User: Which surface does this nanobody cover on its target, a HIT family protein from Ligilactobacillus acidipiscis?

Target: MCLFCQIIAHQIPSYKIWEGETTLIILDNAQDMNYHMLIMPKKHVTNIMACDQETLSHLIKVIQMISNHCIDHGFTGVNILNANGKAAGQLIQHLHFHLLARKNGWY

Starting nanobody: QVQLQESGGGLVQAGGSLRLSCAASGSLSGYNNVGWYRQAPGKEREFVAGIVMGRFPDYADSVKGRFTISRDNAKNTVYLQMNSLKPEDTAVYYCAVGRTLRGDDLGKGEEDYDYWGQGTQVTVSS

Here is the predicted structure of the unmutated complex.
């Protein structure tokens, strides 16, 4: 059972900020100056290539909702990052998107 | 798991100010969402202000610019500063806290809150 599956099953603690029927959003503990969220399907899907279109569409809808909220509340940009496969830097084999809210660009 | 108690309500003249406090019986550090709702006689309870996802203050259009929500985790207290009060602000004010959002309204719906206070009356005379 992967780390994110353990979080979804309430077996380890996390900062769950939003939870729908099929999607979970948590805060990453490594954030310093930027608001860093992890957005993922609740079912175990390894990567974007293994994910069905309905699940992907819903994930993107949730990502857009949160991005709009960040912009409405004083952030000026967002990064949306997704790594698929070990060669691309995916360490946890459960599909997830990083959303990083930015206020003044790189500084 | 947590009990909430509002205070600071009362009678005030139109144009005046009040500061509501909501004291929690335990730590609020695990509660990412805090909010204030109000209910006037004969009306449904409505969203007033909230801080959601640990960070984002939001306000009903009718109070924007006049009310300010804040929280002090060291004191386990949520505040509502109410300025430029109007007779239509007369209501019972409830504070609420929640751990995780569920609705697409991102903290404006009551479903996003787990625990509610008993309410404090605010009456604004004309």
């Amino acid at each position: 059972m992967c780390l994110f599956c353990q979080i979804i099953a309430h077996q380890i603690p996390s900062y769950k900020i939003w939870e729908g029927e099929t999607t979970l959003i948590i805060l990453d503990n490594a954030q310093d100056m930027n608001y860093h969220m992890l957005i993922m399907p609740k079912k175990h899907v390894t990567n974007i290539m293994a994910c069905d279109q309905e699940t992907l569409s819903h994930l993107i809808k949730v990502i857009q909702m949160i991005s709009n909220h960040c912009i409405d509340h004083g952030f000026t940009g967002v990064n949306i990052l997704n790594a698929n496969g070990k060669a691309a830097g995916q360490l946890i084999q459960h599909l997830h998107f990083h959303l990083l809210a930015r206020k003044n660009g790189w500084y | 798991q947590v009990q909430l108690q509002e205070s600071g309500g009362g009678l005030v003249q139109a144009g005046g100010s009040l500061r509501l406090s909501c004291a929690a019986s335990g730590s609020l550090s695990g509660y990412n969402n805090v909010g204030w709702y109000r209910q006037a006689p004969g009306k449904e309870r409505e969203f007033v202000a909230g801080i959601v996802m640990g960070r984002f203050p939001d306000y009903a259009d009718s109070v924007k610019g006049r009310f300010t929500i804040s929280r002090d985790n060291a004191k386990n207290t949520v505040y509502l500063q109410m300025n430029s009060l109007k007779p239509e602000d007369t209501a019972v004010y409830y504070c609420a806290v929640g751990r995780t959002l569920r609705g697409d309204d991102l903290g404006k719906g009551e479903e996003d809150y787990d625990y509610w206070g008993q309410g404090t009356q605010v009456t604004v005379s004309s």

Reply: It covers a strand region, target Lys16 to Glu19, a helix face bearing Met65, His69 and His73, and the loop residues Tyr35 and Phe75. All structures and outcomes here are computed, not measured. Numbering is sequential along each chain, with no antibody scheme. Each variant mutates the parent, the best nanobody so far, and replaces it only by ranking higher.

User: What does p.Gly103Met do in CDR3?

Reply: It is predicted to weaken binding. The glycine backbone hydrogen-bonds to target Trp18. A side chain may be hard to accommodate here, but the variant's placement is too uncertain to tell.

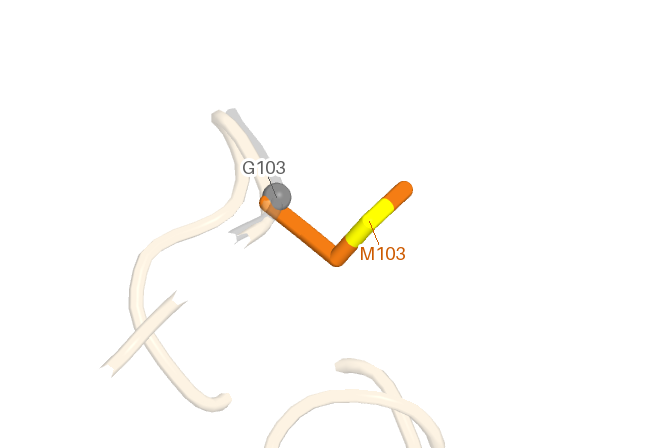
Close-up of p.Gly103Met, old residue gray and new orange, with no target residue (blue in other views) near enough to draw. The close-ups each come from a single predicted structure, whose polar contacts are dashed; a bond that most other predictions lack is treated as absent in the text.

User: And p.Leu101Met with p.Gly103Asn?

Reply: Computed binding goes down sharply. The parent's Leu101 pairs its backbone with target Ile17 and Glu19, and both replaced residues contact target Trp18. No reliable pose emerges, possibly because this strand pairing is disturbed.

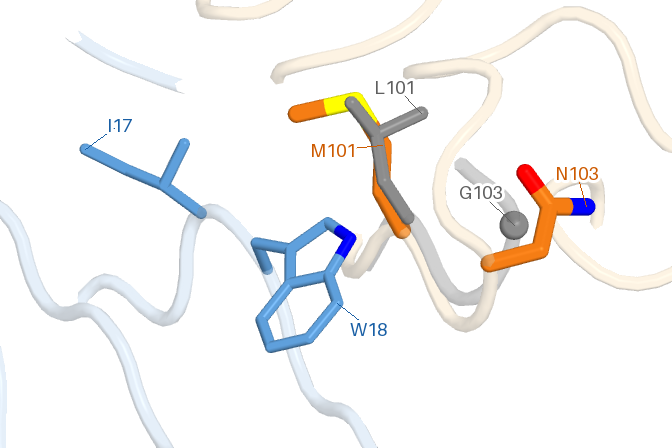
Mutations p.Leu101Met and p.Gly103Asn beside target Ile17 and Trp18.

User: What about p.Asp58Thr in CDR2 with p.Arg102Leu in CDR3?

Reply: The pair ranks far lower. Binder Asp58 hydrogen-bonds to target His73, while Arg102 only grazes the strand. The new contacts are uncertain, and neither mutation can be singled out.

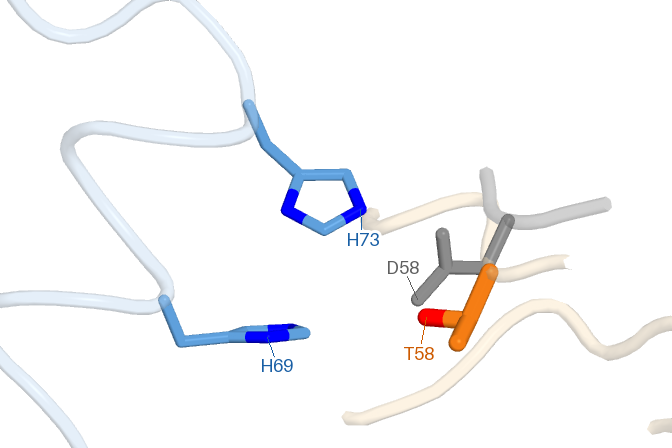
Mutation p.Asp58Thr beside target His69 and His73.

User: How do p.Arg55Ile, p.Arg99Glu and p.Asp104Glu fare?

Reply: They are predicted to boost binding, and this variant becomes the parent. Binder Ile55 keeps arginine's contact with target Tyr35 and adds Phe75, while binder Met53 gains target Met37 and Ile66. In CDR3, Glu99 still brushes target Lys16, and Glu104 still rests on target Met65. Nonpolar isoleucine plausibly suits the aromatic patch, though the three mutations share the credit.

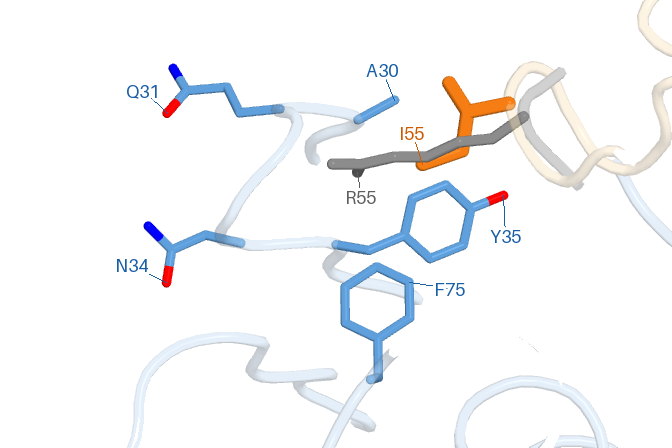
Mutation p.Arg55Ile with target residues including Tyr35 and Phe75.

User: What follows from p.Gly54Leu with p.Leu106Asp?

Reply: Predicted binding weakens greatly, and the nanobody has no dependable placement. Its Gly54 has no stable contact to lose, but Leu106 lies against target Met65, Ile66 and His69. Burying a charge on that largely nonpolar surface is probably costly, though replacing glycine could also strain CDR2.

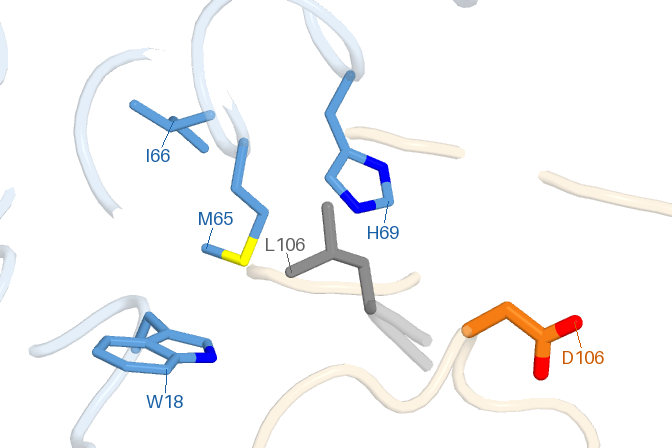
Mutation p.Leu106Asp with target Trp18, Met65, Ile66 and His69.

User: And p.Val52Leu, p.Met53Tyr and p.Phe56Trp, all in CDR2?

Reply: This variant ranks far lower. Binder Leu52, like valine, skims target His69. Tyrosine at 53 trades methionine's contacts with target Tyr35, Met37 and Ile66 for Tyr15, Ile17 and His69. Tryptophan at 56 loses target Cys70 and His73, and binder Pro57 loses its backbone bond to that histidine. The larger residues seem to displace the loop.

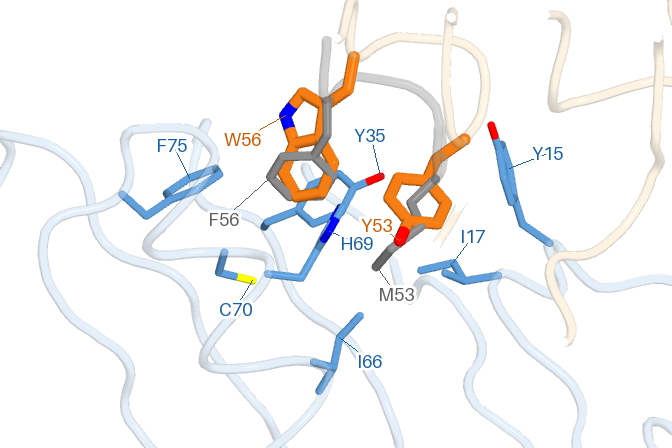
Mutations p.Phe56Trp and p.Met53Tyr with target residues including Tyr15, Tyr35 and His69.

User: What about p.Leu101Arg with p.Leu106Lys?

Reply: They are predicted to diminish binding severely. The parent's leucines cover target Trp18 and the helix face. Long, charged side chains probably suit those surfaces poorly, although there is no trustworthy pose to confirm it.

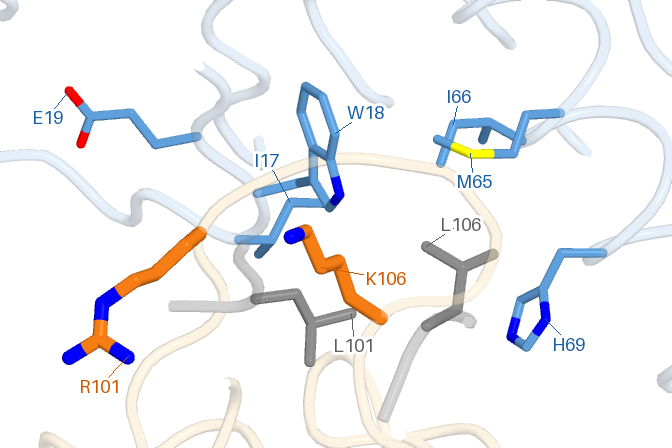
Mutations p.Leu101Arg and p.Leu106Lys overlaid on the parent's pose, near target Trp18, Met65 and His69.

User: How about p.Pro57Thr with p.Thr100Val?

Reply: Computed binding goes up, and both carry forward. Binder Thr57 keeps proline's backbone bond to target His73. Valine at 100 gives up a hydrogen bond to target Lys16 but adds Ile17 to its packing against Lys16, Trp18 and Glu19. Binder Met53 also shifts its packing from target Tyr35 and Met37 to Ile17. A nonpolar group of threonine's shape may fit the strand better, but its effect is not isolated.

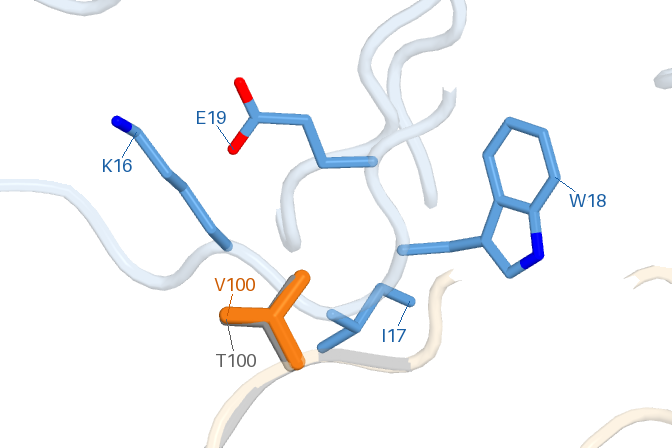
Mutation p.Thr100Val along target Lys16 to Glu19.

User: What do p.Phe56Tyr, p.Asp58Gly and p.Val100Phe do?

Reply: They rank far below the parent, with no clear binding arrangement. Binder Phe56 normally nestles among target Tyr35, His69, Cys70, His73 and Phe75, where a hydroxyl may fit badly. Glycine also removes the side chain bonding to target His73, and phenylalanine could crowd the strand.

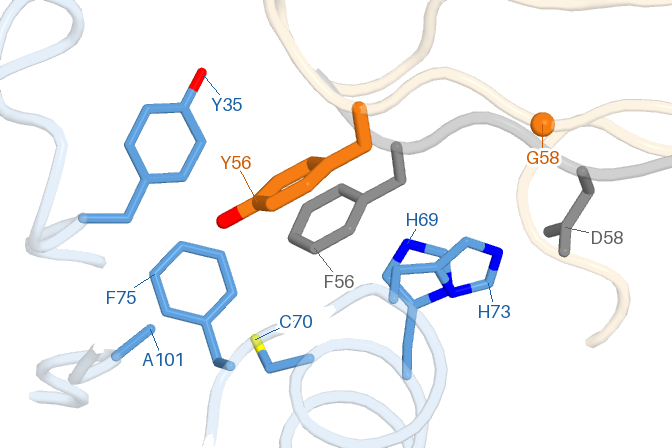
Mutations p.Phe56Tyr and p.Asp58Gly with target residues including Tyr35, His73 and Phe75.

User: And p.Phe56Pro, p.Asp58Ser and p.Leu101His?

Reply: Predicted binding falls steeply. The new contacts cannot be assigned, but proline is unlikely to fill phenylalanine's pocket, and the side chains meeting target His73 and Trp18 change along with it.

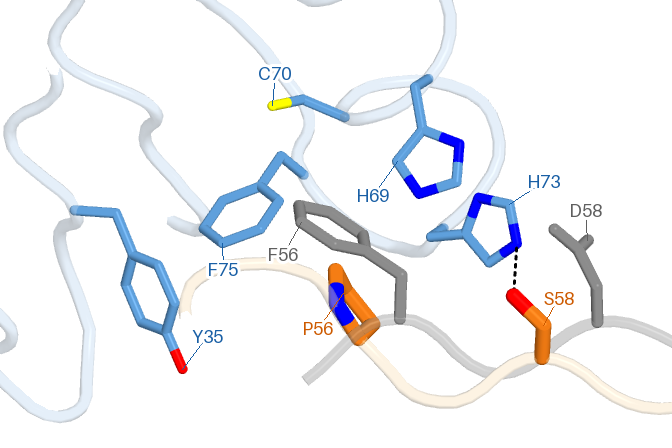
Mutations p.Phe56Pro and p.Asp58Ser with target Tyr35, His69, Cys70, His73 and Phe75.

User: What happens with p.Glu99Pro, p.Leu101Ala and p.Leu106Thr?

Reply: Binding is predicted to weaken greatly. Binder Pro99 loses the faint contact with target Lys16. Alanine at 101 keeps only the backbone pairing with target Glu19, and threonine at 106 leaves target Met65 and hardly reaches His69. CDR2 also loses contacts with target Tyr35 and Phe75, suggesting that the whole interface loosens.

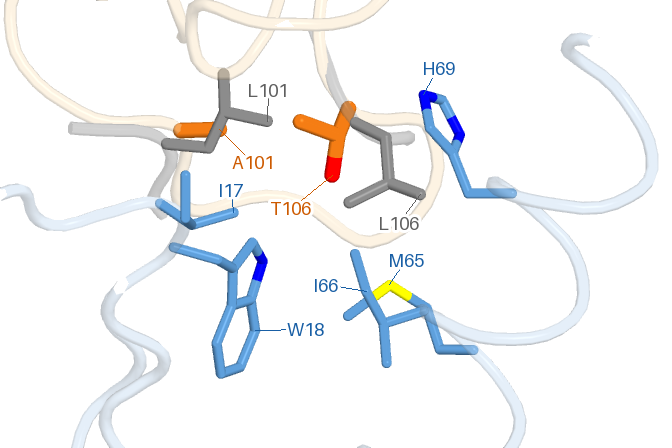
Mutations p.Leu101Ala and p.Leu106Thr with target Ile17, Trp18, Met65, Ile66 and His69.

User: And p.Val52Asn alone?

Reply: It is predicted to strengthen binding and joins the parent. Valine scarcely meets target His69, whereas asparagine hydrogen-bonds to it. Giving the imidazole a polar partner apparently outweighs binder Met53 losing its packing on the same histidine.

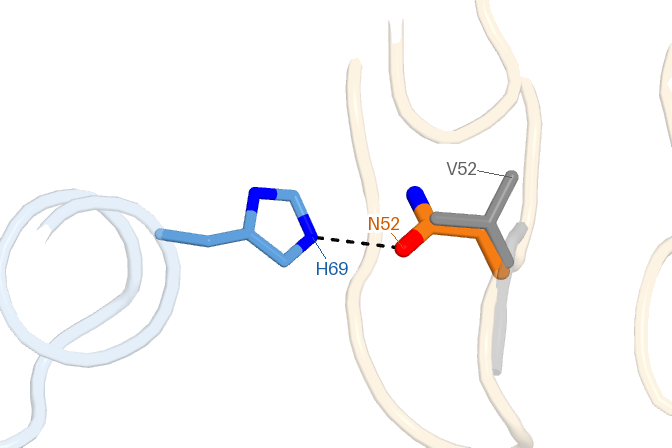
Mutation p.Val52Asn beside target His69.

User: What about p.Val100Leu, p.Arg102His and p.Leu106Trp?

Reply: The variant ranks far lower. Leucine retains valine's strand contacts, histidine gains a bond to the backbone of target Glu19, and tryptophan adds target Trp18 and Ile66. However, Asn32 in CDR1 loses its hold on target Tyr15 and Lys16. Extra bulk in one loop may push another away.

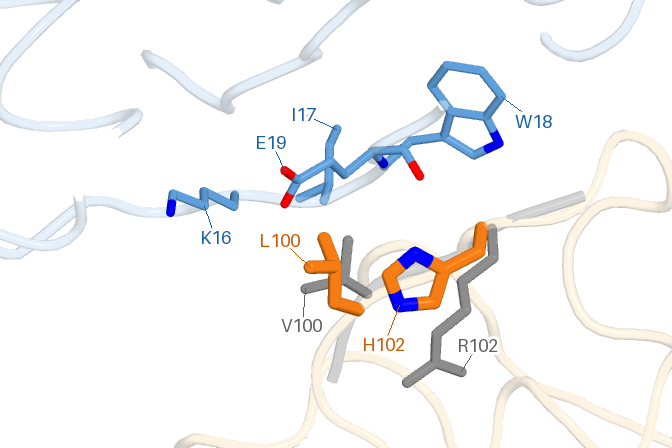
Mutations p.Val100Leu and p.Arg102His along target Lys16 to Glu19.

User: How does p.Asp58Thr fare with p.Val100Gln?

Reply: Computed binding goes down a long way. Threonine still hydrogen-bonds to target His73 but no longer packs against it. Glutamine loses target Trp18 and Glu19, and binder Asn52 loses its bond to target His69. A long polar side chain may be a poor substitute for compact valine.

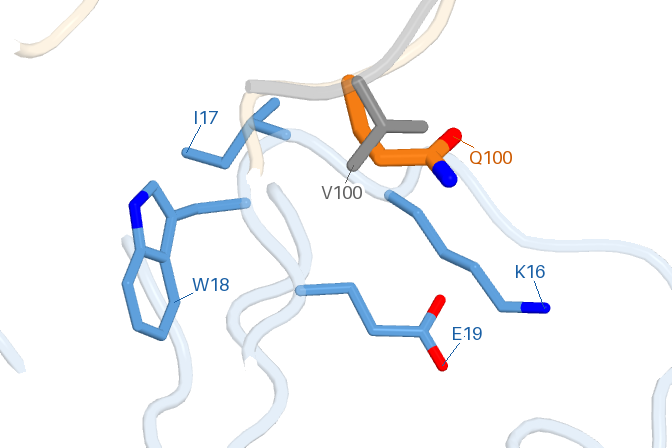
Mutation p.Val100Gln along target Lys16 to Glu19.

User: What does p.Gly103Met do on the current parent?

Reply: Again it is predicted to diminish binding. The backbone bond to target Trp18 survives, but the bond from binder Asn52 to target His69 disappears. Glycine may permit a CDR3 shape that also helps seat CDR2.

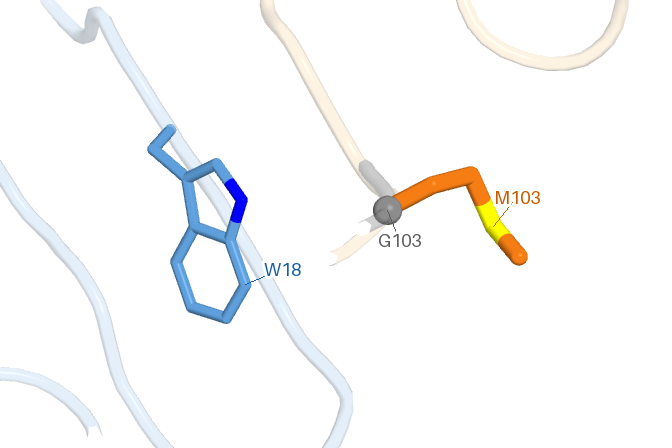
Mutation p.Gly103Met beside target Trp18.

User: And p.Gly109Ser, further along CDR3?

Reply: Computed binding is essentially unchanged, so the parent stays. Neither residue makes lasting contact with the target.

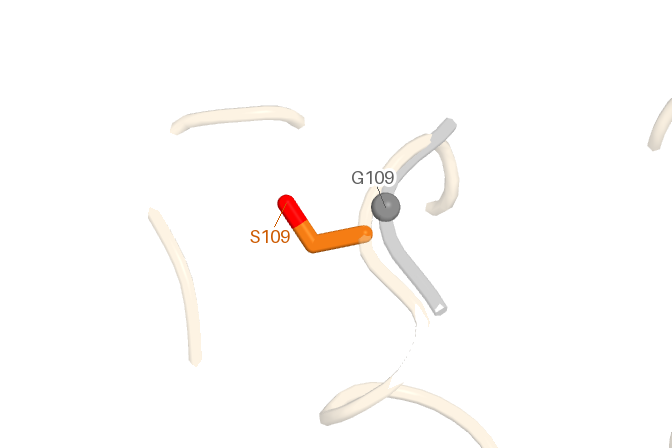
Mutation p.Gly109Ser, with no target residue near enough to draw.

User: What about p.Leu101Ser?

Reply: It ranks lower. Serine preserves the backbone pairing with target Ile17 and Glu19 but loses the packing on Trp18, and binder Glu104 loses a salt bridge to target Lys61. New contacts from binder Asn32, Met53 and Phe56 do not compensate, suggesting that leucine's nonpolar side chain matters in its own right.

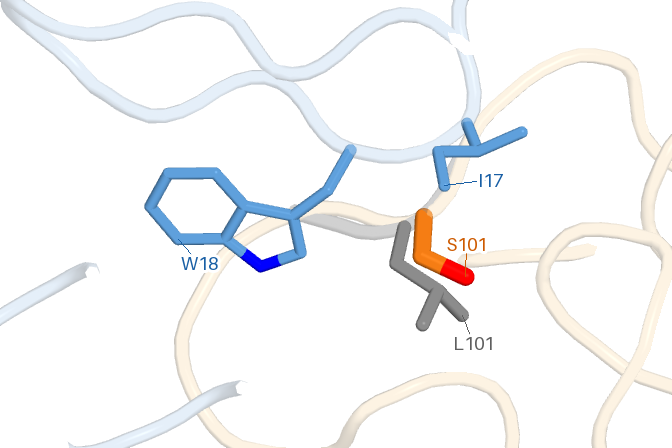
Mutation p.Leu101Ser beside target Ile17 and Trp18.

User: And p.Asn52Tyr, p.Ile55Val and p.Thr57Ser?

Reply: Together they are predicted to weaken binding sharply. Tyrosine keeps a hydrogen bond to target His69, packs against it and adds a bond to His73. Yet the shorter valine loses target Phe75, and binder Met53 loses target Ile66. Serine, like threonine in this parent, only brushes target His73. The lost nonpolar packing may outweigh the added bond.

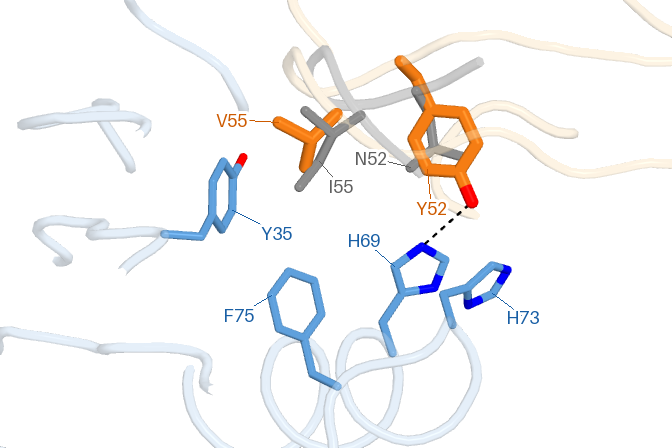
Mutations p.Ile55Val and p.Asn52Tyr with target Tyr35, His69, His73 and Phe75.

User: What does p.Tyr31Phe do in CDR1?

Reply: It ranks about level with the parent and is not kept. Neither ring steadily engages the target, so the hydroxyl appears unimportant.

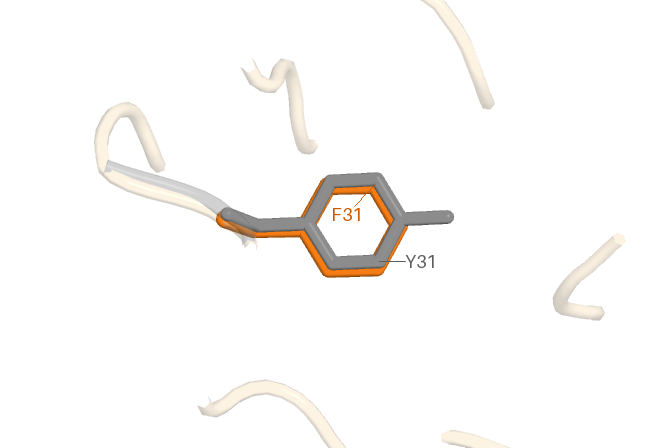
Mutation p.Tyr31Phe, with no target residue near enough to draw.

User: Which design ranks highest overall?

Reply: The one carrying p.Val52Asn, p.Arg55Ile, p.Pro57Thr, p.Arg99Glu, p.Thr100Val and p.Asp104Glu. It ranks far above the start, and its interface is predicted with confidence.

Final nanobody: QVQLQESGGGLVQAGGSLRLSCAASGSLSGYNNVGWYRQAPGKEREFVAGINMGIFTDYADSVKGRFTISRDNAKNTVYLQMNSLKPEDTAVYYCAVGEVLRGEDLGKGEEDYDYWGQGTQVTVSS

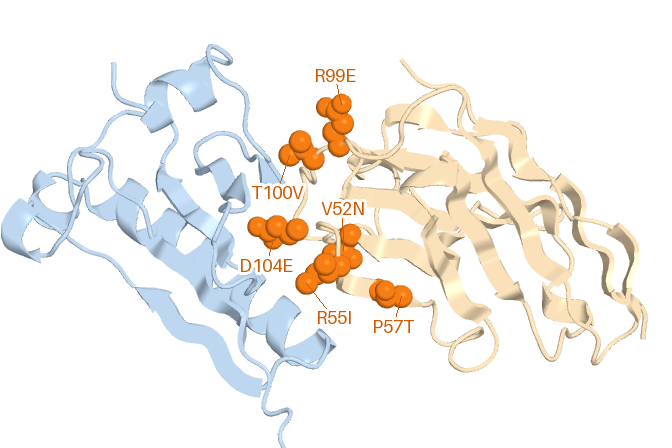
The final complex, target pale blue and binder pale orange, with side chains that differ from the start as orange spheres.

User: So what does this target want from a binder?

Reply: Along the target strand, the predictions favor compact, nonpolar binder Val100, Leu101 for backbone pairing and covering target Trp18, and flexible Gly103, with binder Asn32 bonding to target Tyr15 and Lys16. Across the helix and the aromatic loop residues, they favor hydrophobic binder Met53, Ile55, Phe56 and Leu106. Polar partners complete the interface: binder Asn52, Asp58 and Glu104 meet target His69, His73 and Lys61, respectively.

Single mutations support the choices at binder positions 52, 101 and 103, while the rest are inferred from contacts and combined changes. The predictions argue against charged or smaller residues at 101 and 106, a side chain at 103, and extra bulk at 53, 56 or 100.